Side-chain swaps in a minibinder for an archaeal ACT domain protein

The starting design is an 84-residue minibinder set against an ACT domain-containing protein from Archaea. Its third strand pairs with the target's strand at Leu98 and Leu100. Its second helix lies across those leucines and the target's loop around Pro78, while its second strand meets target residues Ile32 to Ser36. All structures and binding effects here are model predictions, and experiments might show otherwise.

Target: MKEFKVFVADRPGELARVTETLANNAVNIRAIASESKHEASFLRIVTSDVATTEKALKTAGLKYETNDILTLELMDRPGELSKVAKRLSRAGINVQSLYLLGSKNGRTEIAMVVDNPEKAQVTLK

Starting binder: SRRIILLEVDSENYDMYVLVRVSANEERAEEIRREVEEALRRAGRSGSKNDIFAAFWELHNELRARLGEDARLTMALVVRPADS

Co-folded model of the target and the binder:
């Protein structure tokens, strides 16, 4: 599972164009976010099938970067994410993106991009 | 049907980019948009990204409890240092 930072024009319809491109290549989009930075626009897209996603984006002529994803499942209780964030902070790890992928049976699946995913995995063991 | 709510919430220390996907009518979706915007603007006055992520989690839990599983709520947050 990876986050794809896809560079897009700052125009209406770019979300639909990119999501349709991925859907036409049978890529399941787990999560999505949009972002602007210094007159640039980005879509952040989380998928599990990295190879197919890269091929689809390259074939469509879309420029992108990748980030590793760390996944967790947390109970739907106050303070559960704060506990995780404190552990990461004490290890010097910054969270850059957070995706709340859905909830079932009182638990929520979390995906996040951190600046040191290998250390984060060890820290959250 | 599921609606997509896109927000950019700028603060002194952080710019926050939010997507909410939810099964809601237009009126309910607009209420959710305003509630999310207000909560994140308040949290964004913090100098800590951890406080922003924590507030986002609590907001998700409150919305899910109020809306129920039929709403199929998903949320995304990207936090960046504010432009200088």
């Amino acid at each position: 599972m990876k986050e794809f930072k896809v560079f897009v024009a700052d125009r209406p319809g770019e979300l639909a164009r990119v999501t349709e491109t991925l859907a036409n290549n049978a890529v399941n989009i787990r999560a999505i976010a949009s972002e602007s930075k210094h007159e640039a626009s980005f879509l952040r897209i989380v998928t599990s099938d990295v190879a197919t996603t890269e091929k689809a984006l390259k074939t469509a002529g879309l420029k992108y970067e990748t980030n590793d994803i760390l996944t967790l499942e947390l109970m739907d209780r106050p303070g559960e994410l704060s506990k995780v964030a404190k552990r990461l902070s004490r290890a010097g790890i910054n969270v850059q993106s957070l995706y709340l992928l859905g909830s079932k049976n009182g638990r929520t699946e979390i995906a996040m991009v951190v600046d040191n995913p290998e250390k984060a995995q060890v820290t959250l063991k | 049907s599921r609606r997509i709510i896109l927000l950019e919430v700028d603060s002194e220390n952080y710019d926050m980019y939010v997507l909410v996907r939810v099964s809601a009518n237009e009126e309910r979706a607009e209420e959710i948009r305003r509630e999310v915007e207000e909560a994140l603007r308040r949290a964004g006055r913090s100098g800590s990204k951890n406080d922003i992520f924590a507030a986002f989690w609590e907001l998700h839990n409150e919305l899910r409890a109020r809306l129920g599983e039929d709403a199929r709520l998903t949320m995304a947050l990207v936090v960046r240092p504010a432009d200088s």

Each design makes one swap in the binder and is compared with the incumbent, the best design so far.

If we put leucine in place of Arg80, should we expect the binder to improve? Yes, improvement is expected, and this becomes the incumbent. Arg80, on the third strand, forms a salt bridge with the target's Glu35 but sits near its positive Lys37 and Arg44. Leucine only grazes them, so relief from repulsion probably outweighs the lost bridge.

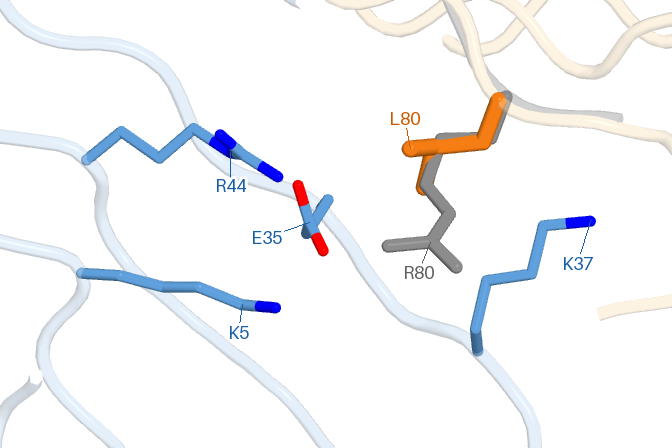
Leucine (orange) in place of Arg80 (gray), with the target's Glu35, Lys37 and Arg44 (blue). Here and below, any dashes link polar atoms that lie close in one sampled model; the description keeps to bonds found in a majority of the models.

Does tyrosine in place of Asp15 disrupt association with the target? Yes, severe disruption is predicted. This second-strand aspartate forms a salt bridge with the target's Lys37, which neutral tyrosine cannot keep. The model finds no reliable placement for the variant, so that explanation is tentative.

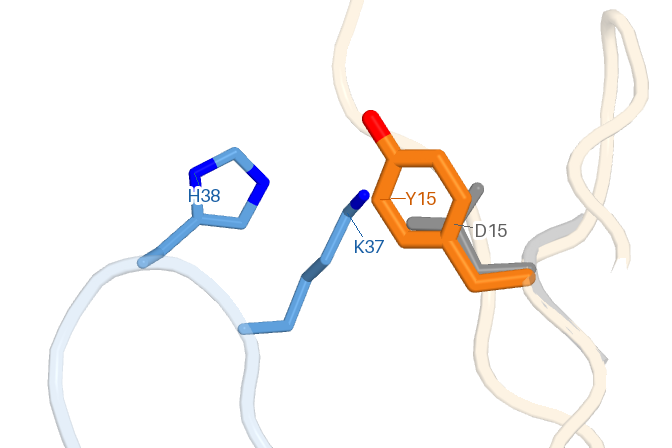
Tyrosine in place of Asp15, near the target's Lys37 and His38.

Could you tell me whether glutamine in place of Asn50 improves affinity? No, predicted affinity drops sharply. Asn50, on the second helix, rests against the target's Ala85. The longer amide may not fit there, though the variant's position is too uncertain to tell.

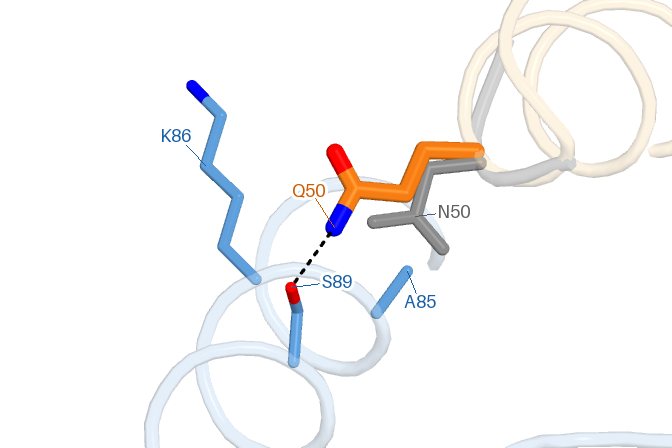
Glutamine in place of Asn50, near the target's Ala85, Lys86 and Ser89.

With isoleucine in place of Leu77, should we expect a better binder? No, expect a decline. Both residues make a backbone hydrogen bond to the target's Leu98, and isoleucine adds side-chain contact with it, as does the binder's Phe56. However, the binder's Met75 loses its packing against the target's Leu100, so the changed shape may unsettle neighbors along the strand.

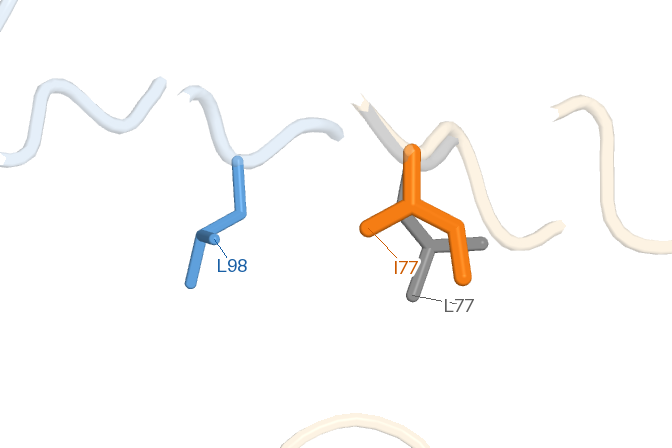
Isoleucine in place of Leu77, beside the target's Leu98.

Does phenylalanine in place of Trp57 disrupt association? Yes, the prediction is far worse. From the second helix, Trp57 nestles among the target's Leu74, Glu80, Leu81, Leu100 and Thr108 and hydrogen-bonds to the backbone of its Arg77. Phenylalanine is smaller and lacks the ring NH, which may be why no dependable complex emerges.

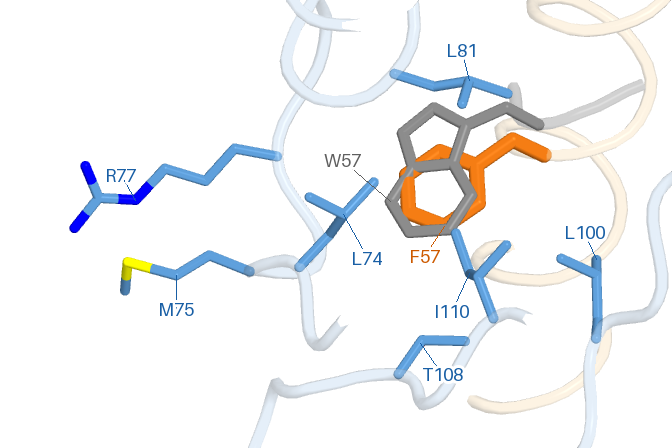
Phenylalanine in place of Trp57, among the target's Leu74, Arg77, Leu81 and Leu100.

Does proline in place of Val78 improve affinity? No, computed affinity falls steeply. Val78 touches the target's Arg44 from within the pairing strand. Proline restricts the backbone and probably distorts that strand, and the variant cannot be placed with confidence.

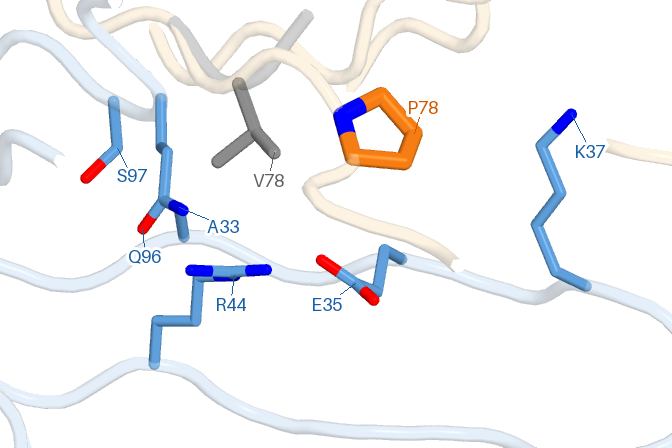
Proline in place of Val78, laid onto the earlier design's pose near the target's Glu35, Arg44 and Ser97.

If we introduce threonine in place of Asp83, should the binder improve? No, expect a large decline. In the incumbent, this loop residue near the chain's end only brushes the target's Lys37 and His38. Such light contact does not explain why the variant has no settled binding position.

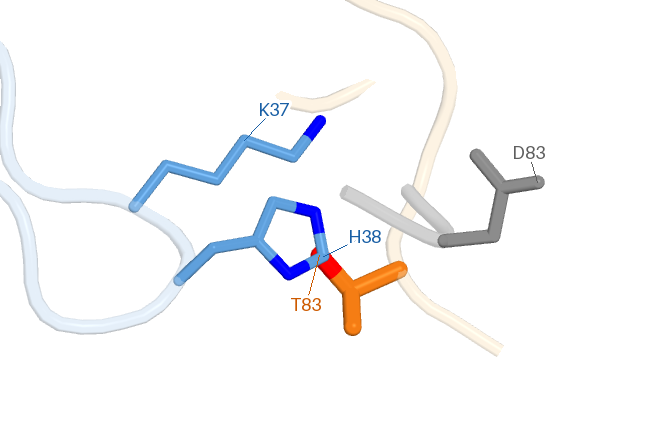
Threonine in place of Asp83, near the target's Lys37 and His38.

Does asparagine in place of Lys49 disrupt association? No, association is predicted to be strongly promoted, and this design becomes the incumbent, keeping Leu80. Lys49, on the second helix, hydrogen-bonds to the target's Asn94 and the backbone of Val95, and asparagine keeps only the latter bond. The binder's Asn50 now leaves the target's Ala85 to bond with the backbone of Ile93 and Val95, while the binder's Phe53 reaches the target's Gln96. The shorter side chain seems to let the helix settle against this stretch.

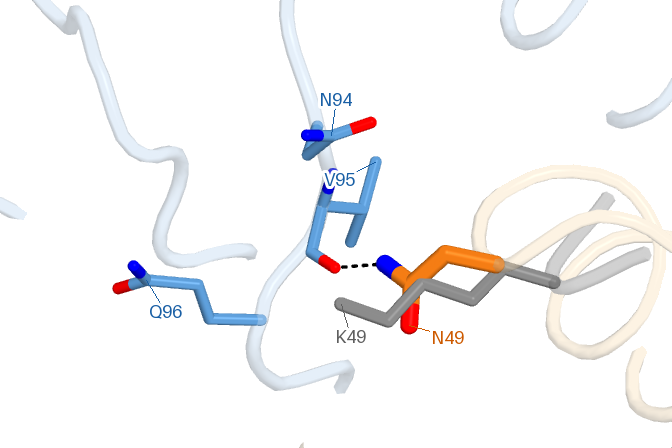
Asparagine in place of Lys49, beside the target's Asn94, Val95 and Gln96.

Could you tell me whether leucine in place of Trp57 improves affinity? No, predicted affinity plunges. No trustworthy pose remains. Like phenylalanine, leucine offers neither tryptophan's breadth nor its hydrogen bond to the target's Arg77, suggesting that hydrophobicity alone is insufficient.

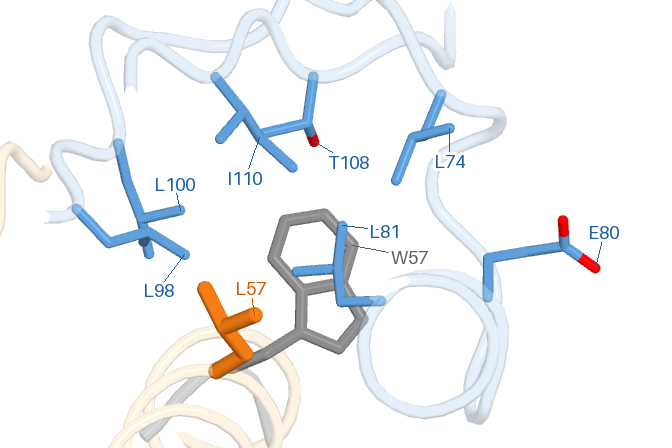
Leucine in place of Trp57, among the target's Leu74, Leu81, Leu100 and Ile110.

Should we expect improvement from lysine in place of Glu58? No, expect a steep decline. Glu58, on the second helix, lies against the target's Pro78 and hydrogen-bonds to the backbone of Gly79. A carboxylate can accept a bond from a backbone NH and lysine's amine cannot, a plausible reason why the variant lacks a clear placement.

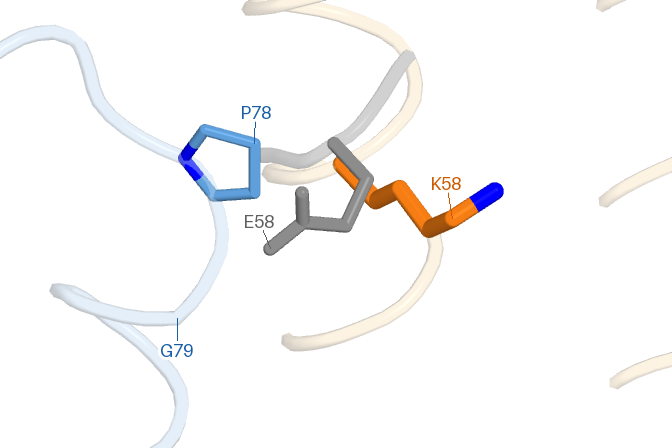
Lysine in place of Glu58, beside the target's Pro78 and Gly79.

Does phenylalanine in place of Tyr17 disrupt association? No, predicted association is essentially unaffected, and the incumbent stays. This second-strand ring still lies against the target's Glu35 and Ser36, though it loses contact with Ser34 and the hydrogen bond to Ser36's backbone. The hydroxyl appears dispensable.

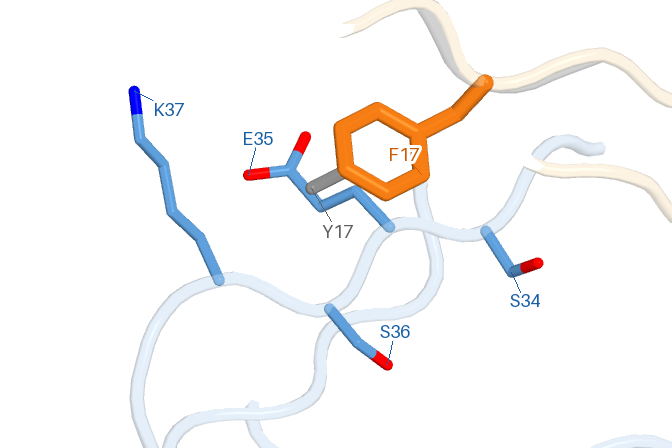
Phenylalanine in place of Tyr17, along the target's Ser34, Glu35 and Ser36.

Does serine in place of Asp83 improve affinity? No, computed affinity is about steady, so the swap is not kept. In the present incumbent, Asp83 forms a salt bridge with the target's Lys37, whereas serine makes no lasting contact. The charge thus seems unnecessary, leaving threonine's earlier result unexplained.

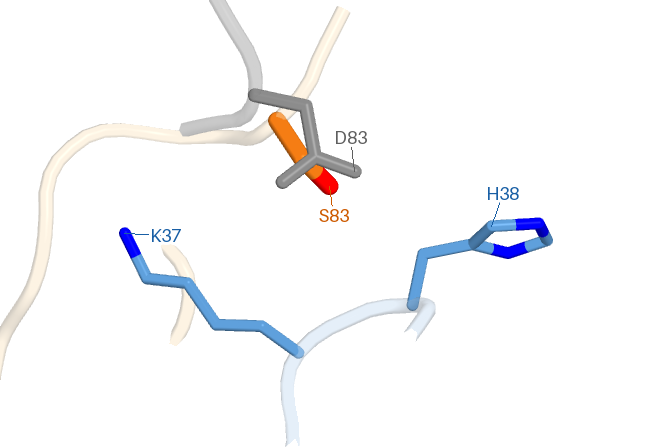
Serine in place of Asp83, near the target's Lys37 and His38.

If we put tyrosine in place of Leu77, should we expect a better binder? No, expect a major decline. Leu77 pairs through its backbone with the target's Leu98, and with tyrosine the model cannot settle on a complex. Taken with isoleucine's result, this suggests a site sensitive to side-chain shape and size.

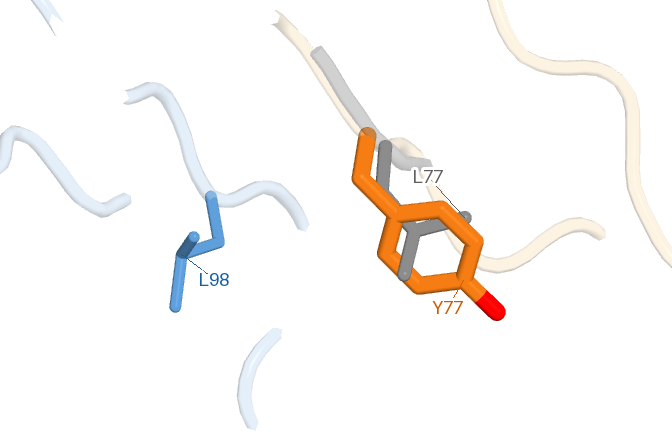
Tyrosine in place of Leu77, beside the target's Leu98.

Does glutamate in place of Leu19 disrupt association? Yes, heavy disruption is predicted. Leu19, on the second strand, covers the target's Ile32 and Ala33, while glutamate touches only Ile32. Holding a charge against this nonpolar patch is probably costly.

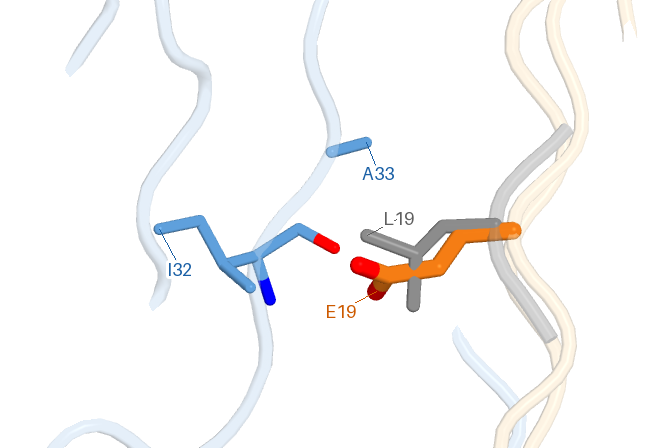
Glutamate in place of Leu19, beside the target's Ile32 and Ala33.

Could you tell me whether proline in place of Val78 improves affinity now that Asn49 is present? No, predicted affinity again drops sharply. Valine still touches the target's Arg44, and the proline variant again has no credible placement. The gain at the helix apparently cannot offset a distorted strand.

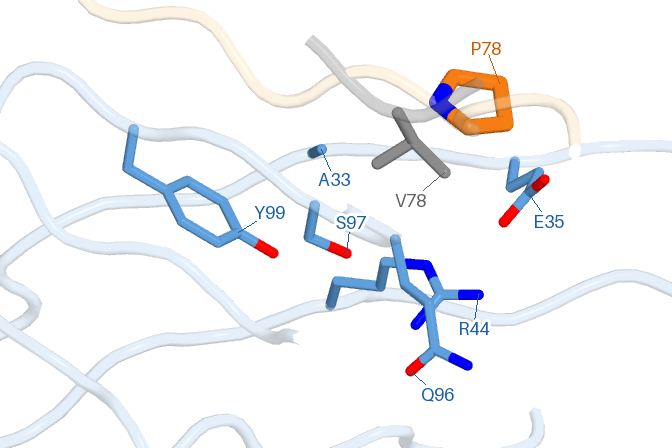
Proline in place of Val78, near the target's Arg44, Ser97 and Tyr99.

With tyrosine in place of His60, should we expect the binder to improve? Yes, a large improvement is expected, and this becomes the incumbent. His60, on the second helix, touches the target's Leu100. Tyrosine keeps that contact and also lies against Thr108 and hydrogen-bonds to it. Nearby, the binder's Trp57 gains contact with the target's Ile110 and Asn61 with its Arg77, while the binder's Arg64 shifts from Ser103 to Asp76. The longer ring probably fills out the interface beside the tryptophan.

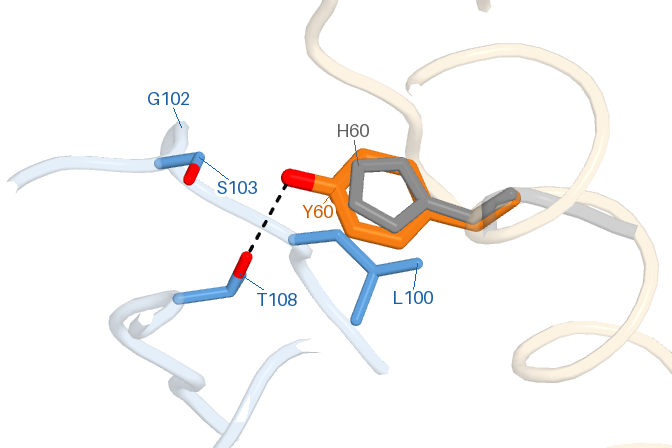
Tyrosine in place of His60, near the target's Leu100, Ser103 and Thr108.

Does proline in place of Val79 disrupt association? Yes, the predicted disruption is severe. Val79 extends the strand pairing through a backbone hydrogen bond with the target's Gln96. Proline has no backbone NH and suits a strand poorly, which likely explains why no convincing complex is found.

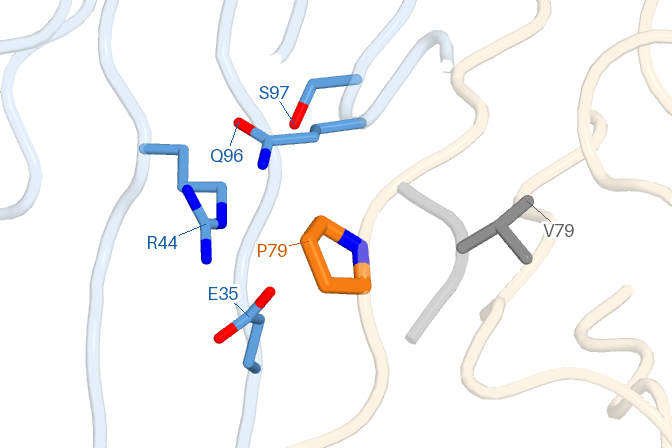
Proline in place of Val79, near the target's Gln96 and Ser97.

The best design overall carries Asn49, Tyr60 and Leu80. It is predicted to bind far better than the start, with a confidently modelled interface.

Final binder: SRRIILLEVDSENYDMYVLVRVSANEERAEEIRREVEEALRRAGRSGSNNDIFAAFWELYNELRARLGEDARLTMALVVLPADS

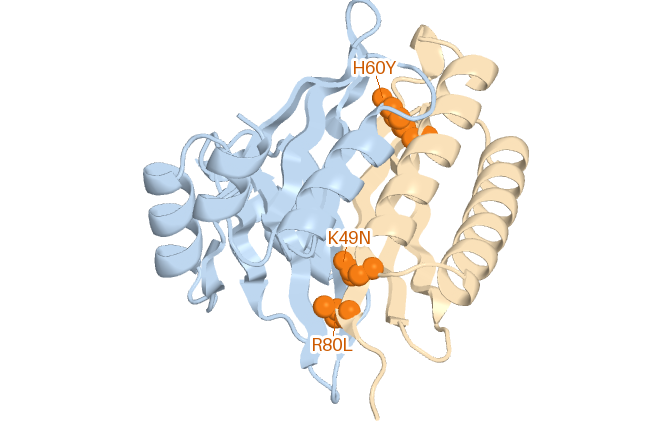
The final complex, with the target pale blue, the binder pale orange and the changed side chains as orange spheres.

For this target, the predictions favor a regular binder strand whose Met75, Leu77 and Val79 pair with the target's Leu100, Leu98 and Gln96. They prefer leucine at 77 to isoleucine or tyrosine, and disfavor proline at 78 or 79. Near the target's Lys37 and Arg44, they favor neutral leucine over arginine at 80.

On the binder's helix, they favor tryptophan at 57 for its broad packing and hydrogen bond, glutamate over lysine at 58, and tyrosine at 60 to reach the target's Thr108. Short amides suit 49 and 50, with Asn50 bonding to the target's backbone at Ile93 and Val95.

On the binder's second strand, they favor aspartate over tyrosine at 15, either tyrosine or phenylalanine at 17, and nonpolar leucine over glutamate at 19. At 83, aspartate and serine fare alike, while threonine is disfavored for reasons the contacts do not reveal.